# Mutational analysis of a minibinder against beta-carbonic anhydrase 1

The target is beta-carbonic anhydrase 1.

Target sequence: MTVTDDYLENNKRYAESFTGPLPLPPSKHVAVLACMDARLDVYRILGLGAGEAHVIRNAGGVVTDDEIRSLAISQRLLGTREIILIHHTDCGMLTFTDDAFKRDIQDETGIKPNWSAEAFPDIVEDVRQSLRRIQASPFVTLTESLRGFVFDVATGRLNEVVL

Starting binder sequence: GEITLEELLALLEANLDIDPEYLEDFIREARRIAAEYYQDFYDRGGLFNRDYYDDRYRGGRYTRRDFDTLAEVMELLRQLRRRYEEANR

Modelled complex:
């Protein structure tokens, strides 16, 4: 039995009390971009219910082409107007460099990745850089509420980063 | 010659209160210029390569200051667009 088999059993119980479909557009009109770190329970951290927000996760909570694509779709097609960006303390992205990571991959596979892993030496500065990447984009329509935070994994608090 | 990013930023700053009659044409032209810079940043790897702006990344055309200027230009263009939409409500 795999962990997935357990999750399918859990899903049977979930479906028993399911109250039907929610509207497609997020009801709070917000997109949240956060690190995929398992300690970041974004829904509970922000008090979100199902259907209330777009929640976008990646390694580091950084902004790349794919995050810009997702935010553009979120705003232009699905009506979100606010953006929340979350990095966190004790982040794995602090523990390596792009060059060393890619070299290790190349040594093993014979191929050096053509993408950036987006490792960063400073959490707060990377929040600022990610916010500026969103600001610089011609594809993200609305930035009037574009706010970045560092989640403290030790206390559970969000600390806002000012540009 | 072509206008620099710093000149475009200064032009936008000087015209935040432009008469609404001219606002649409002004936004359109400024956006066209900014888009050329954005595309050039993108083509050179300056948007999503963290090391592009550091000394170890030789041959980069643009500086970190240039990127920050582009971000400021885009913010002012968003401000002008909001003003245009309000004027046409």
């Amino acid at each position: 039995m795999t962990v997935t088999d357990d999750y399918l059993e859990n899903n049977k119980r979930y479906a028993e009390s399911f109250t039907g479909p929610l509207p497609l557009p997020p009801s709070k009109h917000v997109a949240v971009l956060a690190c995929m770190d398992a300690r970041l329970d974004v829904y509970r951290i922000l008090g979100l219910g199902a259907g209330e927000a777009h929640v976008i996760r990646n390694a580091g909570g950084v902004v790349t082409d794919d995050e810009i694509r997702s935010l553009a779709i979120s705003q232009r097609l699905l009506g979100t107007r606010e953006i929340i960006l979350i990095h966190h303390t004790d982040c794995g992205m602090l523990t390596f460099t792009d060059d060393a990571f890619k070299r290790d991959i190349q040594d093993e596979t014979g191929i050096k990745p053509n993408w950036s892993a987006e490792a960063f030496p400073d959490i707060v500065e990377d929040v600022r850089q990610s916010l500026r990447r969103i600001q610089a984009s011609p594809f993200v329509t609305l930035t009037e509420s574009l706010r970045g935070f560092v989640f403290d994994v030790a206390t559970g608090r969000l600390n806002e980063v000012v540009l | 010659g072509e206008i620099t990013l710093e000149e475009l930023l200064a032009l936008l700053e000087a015209n935040l209160d432009i008469d609404p009659e001219y606002l649409e044409d002004f936004i359109r032209e400024a956006r066209r210029i900014a888009a050329e810079y954005y595309q050039d940043f993108y083509d050179r790897g300056g948007l999503f390569n963290r090391d592009y702006y550091d000394d170890r990344y030789r041959g980069g055309r643009y500086t970190r200051r240039d990127f920050d200027t582009l971000a400021e230009v885009m913010e002012l263009l968003r401000q002008l667009r909001r003003r245009y939409e309000e004027a046409n409500r």

Every structure and binding outcome described here is computed, and none is measured.

## Step 1

Leu47→Phe with Ala71→Val is predicted to be roughly neutral for binding. Binder position 47 trades a backbone hydrogen bond to target Arg133 for packing against Arg133 and Ala136, while the valine reaches target Arg132. Binder Tyr38 and Arg50 lose some contacts, which may offset these gains. The starting design remains the baseline.

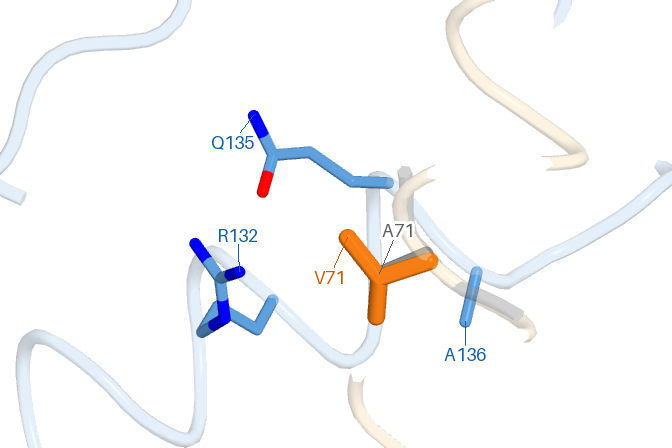
Ala71→Val beside target Arg132, Gln135 and Ala136, with the old side chain gray, the new one orange and the target's residues blue. The close-ups each come from a single predicted structure, whose polar contacts are dashed; the text goes by what most predictions agree on, which may be fewer bonds.

## Step 2

Leu47→Phe with Phe48→Asp is likely, by prediction, to benefit binding relative to the baseline. Phe47 only grazes target Arg133. Binder position 48 leaves target Val63, Thr64, Asp65 and Arg133 for Ser116, and binder Asn49 gains hydrogen bonds to target Glu118. This local rearrangement may outweigh the repulsion between Asp48 and that glutamate. Both mutations enter the baseline.

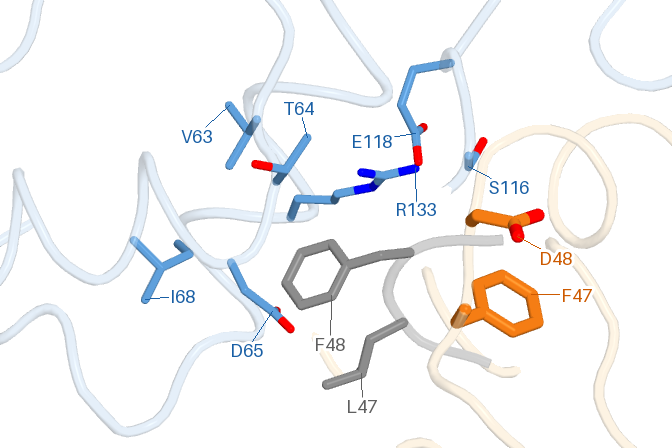
Phe48→Asp and Leu47→Phe, with target residues including Asp65, Ser116, Glu118 and Arg133.

## Step 3

If the binder acquires Asn49→Arg, Tyr52→Met, Tyr53→Ile and Ala71→Val, the complex is expected to be less stable. Arg49 forms salt bridges with target Glu118 and Asp126, but gives up the asparagine's hydrogen-bond network. Ile53 retains only the contact with target Pro121. The new charge pairs apparently cannot replace the lost interactions, and the baseline stands.

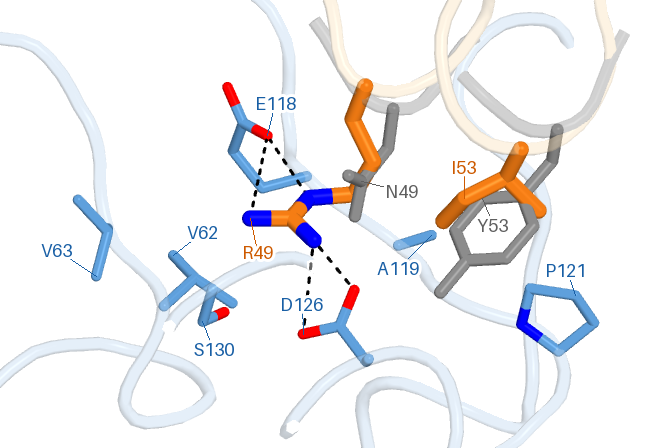
Asn49→Arg and Tyr53→Ile, with target residues including Val62, Glu118, Pro121 and Asp126.

## Step 4

One would expect the variant with Tyr52→Trp, Tyr53→Leu, Glu75→Arg and Arg78→Glu to bind far more weakly than the baseline. It cannot be placed reliably on the target, so only the old contacts offer clues. Binder Tyr53 hydrogen-bonds to target Asp126, and binder Arg78 donates hydrogen bonds to the target backbone; neither replacement side chain can do the same.

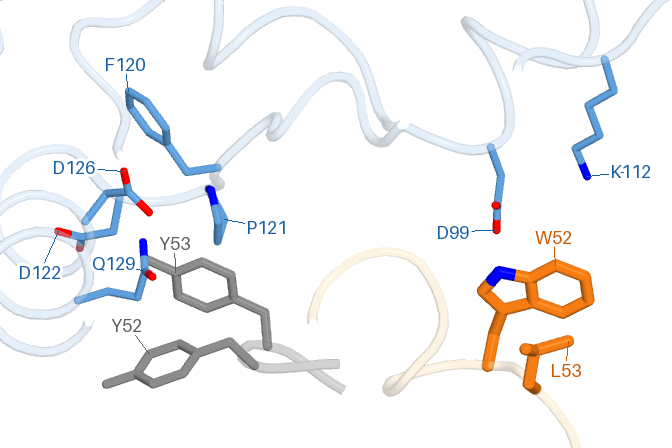
Tyr53→Leu and Tyr52→Trp laid onto the baseline pose, near target Phe120, Pro121, Asp126 and Gln129.

## Step 5

As far as binding goes, Phe47→Trp with Arg78→Leu is predicted to be highly detrimental. Again no dependable arrangement emerges. In the baseline, Arg78 hydrogen-bonds to the backbone of target Gln135, Ser137, Val140 and Thr141, where a helix gives way to a loop. Leucine offers nothing to carbonyl oxygens, a plausible cause, although the bulky tryptophan may contribute.

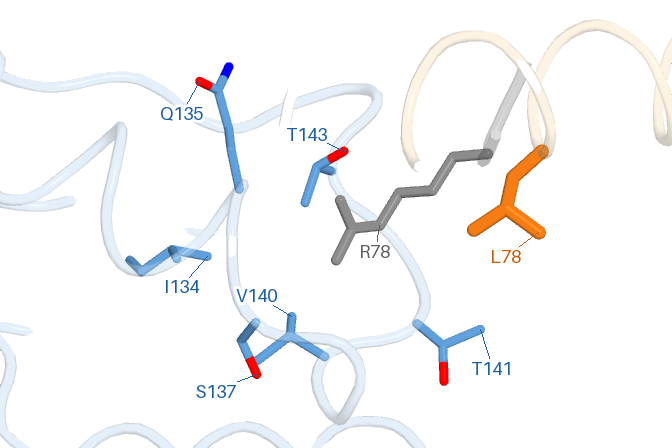
Arg78→Leu laid onto the baseline pose, near target Gln135, Ser137, Val140 and Thr141.

## Step 6

Together, Ile27→Tyr, Asp48→Thr, Asp51→Tyr and Ala71→Val are computed to benefit binding relative to the baseline. Thr48 still rests on target Ser116 but no longer holds a negative charge near target Glu118, which may relieve repulsion. Binder Phe47 gains a backbone hydrogen bond to target Arg133. Val71 keeps the alanine's partners, and neither new tyrosine makes lasting contact. No mutation can be credited alone, and all four are carried forward.

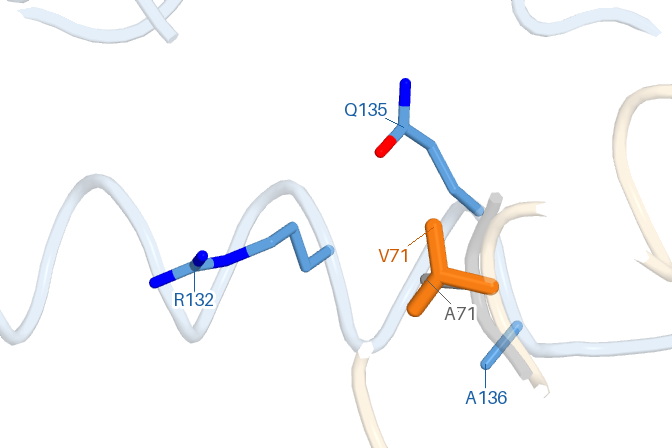
Ala71→Val with target Arg132, Gln135 and Ala136.

## Step 7

Assuming the binder acquires Tyr53→Ser and Glu75→Asp, the modelled complex is much less stable. Tyr53 lies against target Phe120, Pro121, Glu125 and Asp126 and hydrogen-bonds to the last, whereas the small serine keeps none of this. Asp75, a methylene shorter than glutamate, loses the hydrogen bond to target Thr143. Both replacements seem to lack the necessary reach.

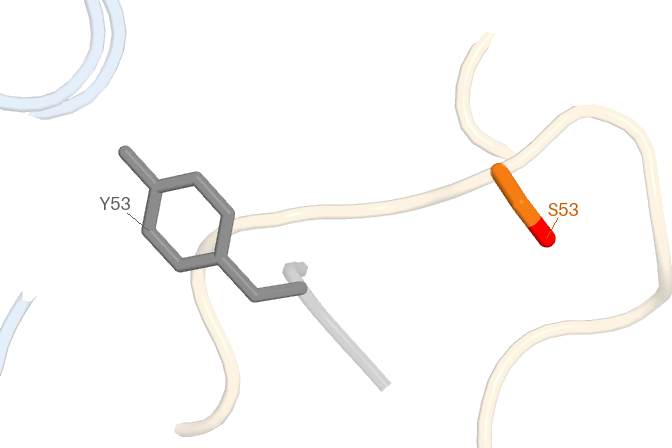
Tyr53→Ser with the baseline binder laid onto the new pose and no target residue near enough to draw.

## Step 8

The variant with Glu75→Asn and Arg78→Glu is expected to bind much more weakly than the baseline. Asn75 merely brushes target Gln135 and no longer bonds to Thr143. Glu78 touches target Thr141 but makes none of the arginine's hydrogen bonds, presumably because a carboxylate cannot donate to backbone carbonyls.

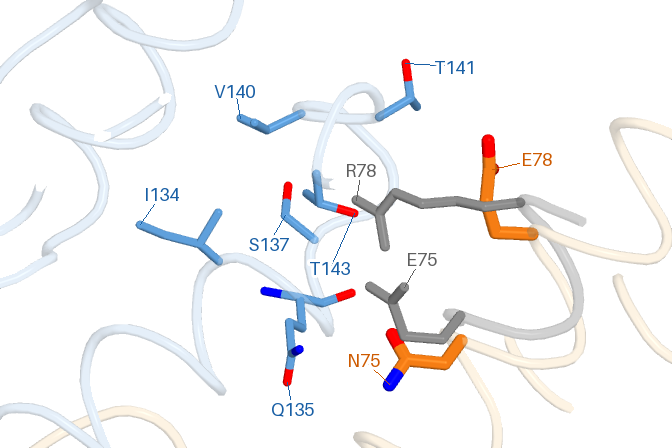
Arg78→Glu and Glu75→Asn, with target residues including Gln135, Thr141 and Thr143.

## Step 9

For binding, Tyr42→Thr with Arg64→His is predicted to be detrimental. The tyrosine's packing and hydrogen bond with target Asp65 disappear, as does the arginine's salt bridge to target Glu125. The shorter replacements find no steady partners and other contacts persist, suggesting that at least one of these links to acidic residues matters.

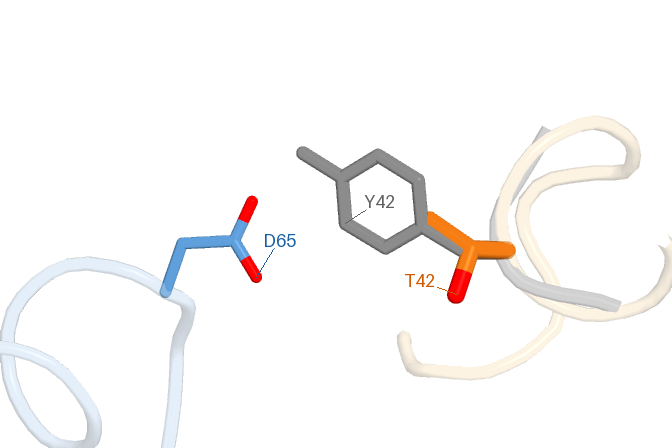
Tyr42→Thr with target Asp65.

## Step 10

Relative to the baseline, Tyr53→Leu with Met74→His is computed to be very detrimental to binding. The variant's position on the target is uncertain. Leucine lacks the ring and hydroxyl that Tyr53 presents to target Pro121 and Asp126, and histidine puts a polar ring where methionine meets target Ala136. Either change could be responsible.

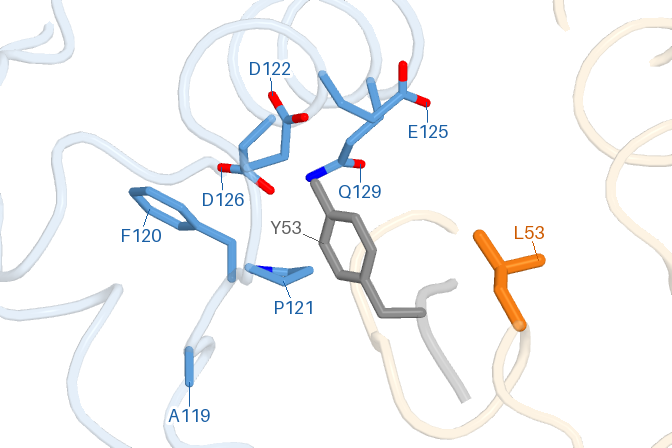
Tyr53→Leu laid onto the baseline pose, near target Phe120, Pro121, Glu125 and Asp126.

## Step 11

If the binder acquires Arg31→Leu and Ala34→Tyr, the complex is predicted to be more stable. Ala34 has no regular partner, but the longer tyrosine hydrogen-bonds to the backbone of target Ala136. Binder Met74 also extends its packing to target Ser137 and Pro138, although binder Asn49 loses bonds to target Gln129 and Arg133. Tyr34 offers the visible explanation, yet Leu31, without steady contact, could help indirectly. Both join the baseline.

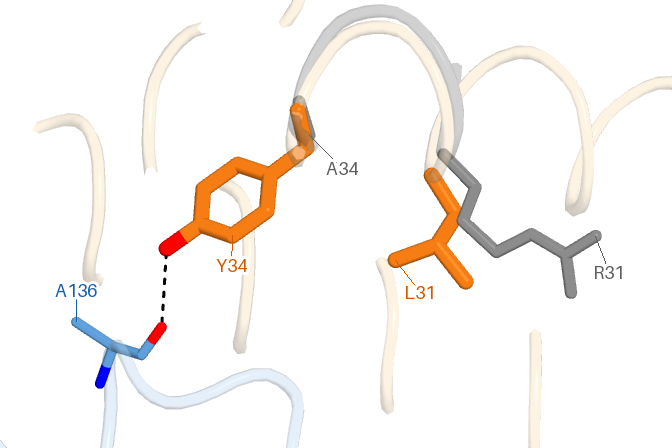
Ala34→Tyr and Arg31→Leu with target Ala136.

## Step 12

One would expect the variant with Tyr53→Glu and Arg64→Ser to bind more weakly than the new baseline. Both positions disengage from the patch around target Glu125 and Asp126, and the binder shifts on the target. Adding a negative charge while removing a positive one probably suits this acidic surface poorly, quite apart from the lost aromatic packing.

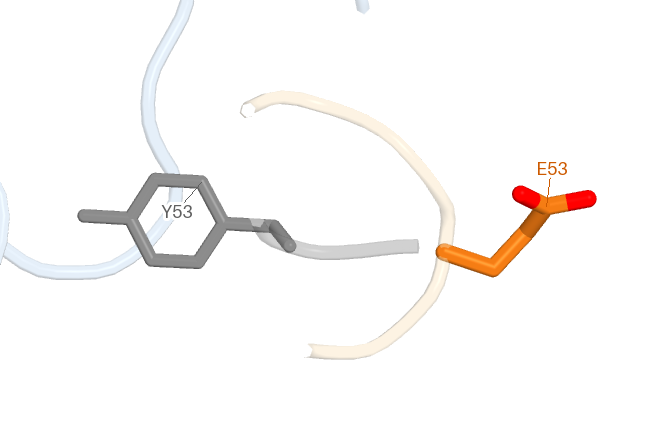
Tyr53→Glu with the baseline binder laid onto the new pose and no target residue within drawing range.

## Step 13

In terms of binding, Asp68→Asn with Arg78→Ala is predicted to be strongly detrimental. Neutral Asn68 cannot keep the salt bridge to target Arg132, and Ala78 loses the arginine's bonds to the target backbone. Binder Glu75 also moves its hydrogen bond from target Thr143 to Gln135, so the disturbance involves several turns of the binder's fourth helix.

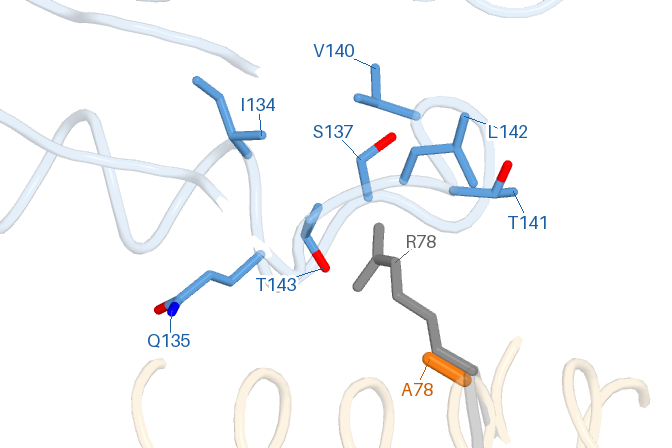
Arg78→Ala, with target residues including Gln135, Ser137, Val140 and Thr141.

## Step 14

Tyr52→Phe with Arg78→Ala is likely, by prediction, to impair binding relative to the baseline. Phe52 still lies against target Glu125 and Gln129 but has no hydroxyl to bond with the glutamate, and Ala78 again loses contact. The penalty is smaller than in step 13, perhaps because binder Asp68 remains or because binder Asn49 regains bonds to target Gln129 and Arg133.

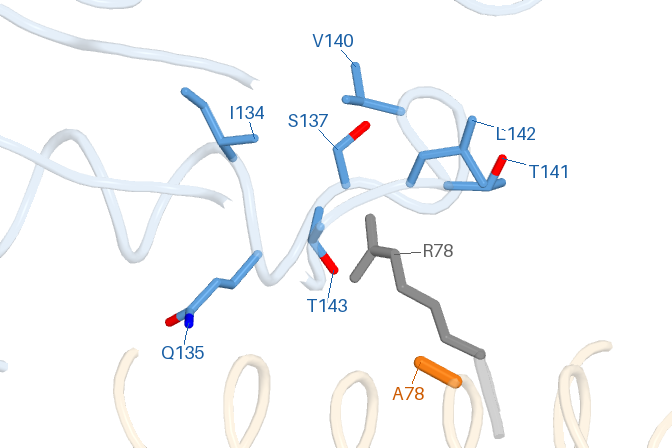
Arg78→Ala beside target Gln135, Ser137, Thr141 and Thr143.

## Step 15

Assuming the binder acquires Phe47→Tyr and Thr48→Tyr, the complex is expected to be less stable. Tyr47 gains a hydrogen bond to target Asp65 but loses its packing with target Ala136 and its backbone bond to Gln129. Tyr48 keeps the contact with target Ser116. With gains elsewhere too, the contacts do not clearly explain the result.

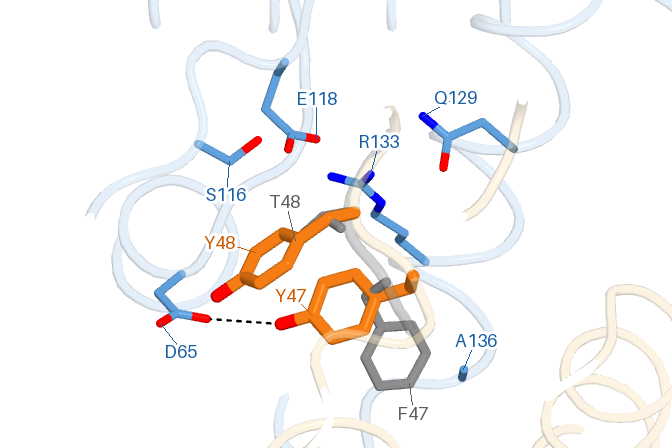
Phe47→Tyr and Thr48→Tyr, with target residues including Asp65, Ser116, Arg133 and Ala136.

## Step 16

The variant with Tyr38→Phe, Phe47→Met, Arg64→Glu and Glu75→Asp is expected to bind far more weakly than the baseline. Phe38 keeps target Pro138 but loses Ala136 and Phe139, and Met47 also leaves Ala136. Glu64 replaces the partner of target Glu125 with a like charge, while Asp75 falls away from target Gln135 and Thr143. The penalty may be cumulative.

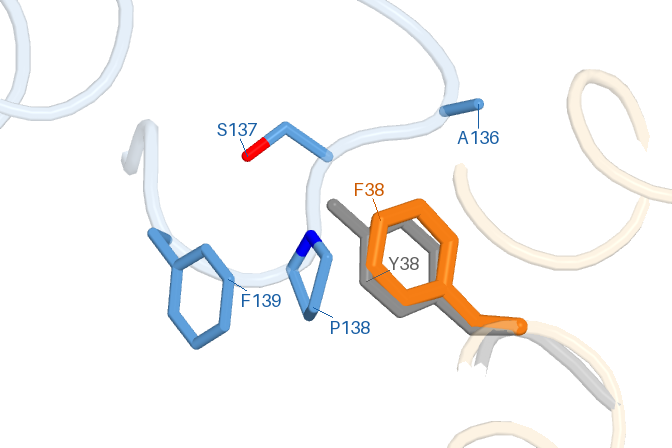
Tyr38→Phe with target Ala136, Ser137, Pro138 and Phe139.

## Step 17

As far as binding goes, Tyr38→Phe, Thr48→Val, Phe67→Tyr and Val71→Thr are together predicted to be highly detrimental. Phe38 and Thr71 keep their partners, Val48 loosens from target Ser116, and Tyr67 loses target Arg133. These modest changes hardly explain so large an effect, although burying new hydroxyls at binder positions 67 and 71 could be costly. The baseline is retained.

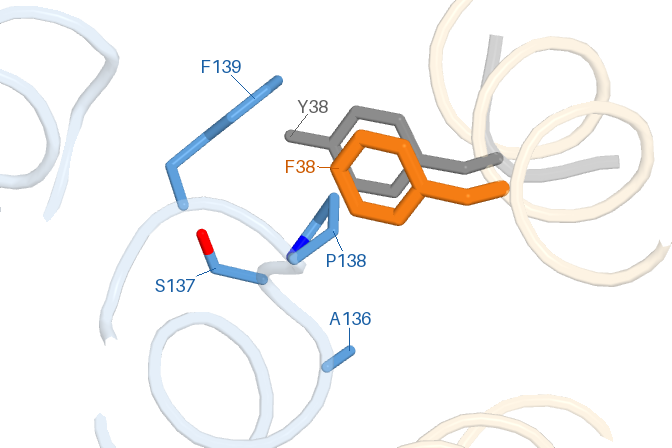
Tyr38→Phe beside the target segment from Ala136 to Phe139.

## The resulting design and the target's preferences

The best design overall comes from step 11 and is predicted to bind far better than the start. Relative to that sequence, it carries Ile27→Tyr, Arg31→Leu, Ala34→Tyr, Leu47→Phe, Phe48→Thr (by way of aspartate), Asp51→Tyr and Ala71→Val.

Final binder sequence: GEITLEELLALLEANLDIDPEYLEDFYREALRIYAEYYQDFYDRGGFTNRYYYDDRYRGGRYTRRDFDTLVEVMELLRQLRRRYEEANR

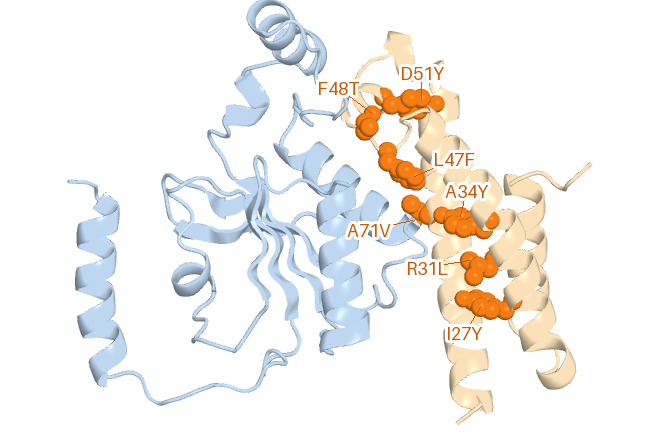
The final complex, with the target pale blue, the binder pale orange and side chains that differ from the start as orange spheres.

Because mutations always come in groups, preferences at single positions are inferences. The predictions most consistently favor binder Arg78, a long hydrogen-bond donor facing the target backbone between Gln135 and Thr141, and binder Tyr53, which combines aromatic packing near target Pro121 with hydrogen bonding to Asp126. Every variant that replaces either fares worse.

Around these anchors, the predictions favor complementary polar groups with sufficient reach: binder Tyr42, Arg64, Asp68 and Glu75 meet target Asp65, Glu125, Arg132 and Thr143, respectively, and binder Asn49 bonds to the target loop at Glu118. They also favor nonpolar side chains at binder positions 47, 67, 71 and 74 and tyrosines at 34 and 38, covering the target from Arg132 to Phe139, with a small, uncharged polar residue at binder position 48. They disfavor shortening the anchors, placing negative charges beside target Glu125 and Asp126, and adding polar groups to the binder's nonpolar patch.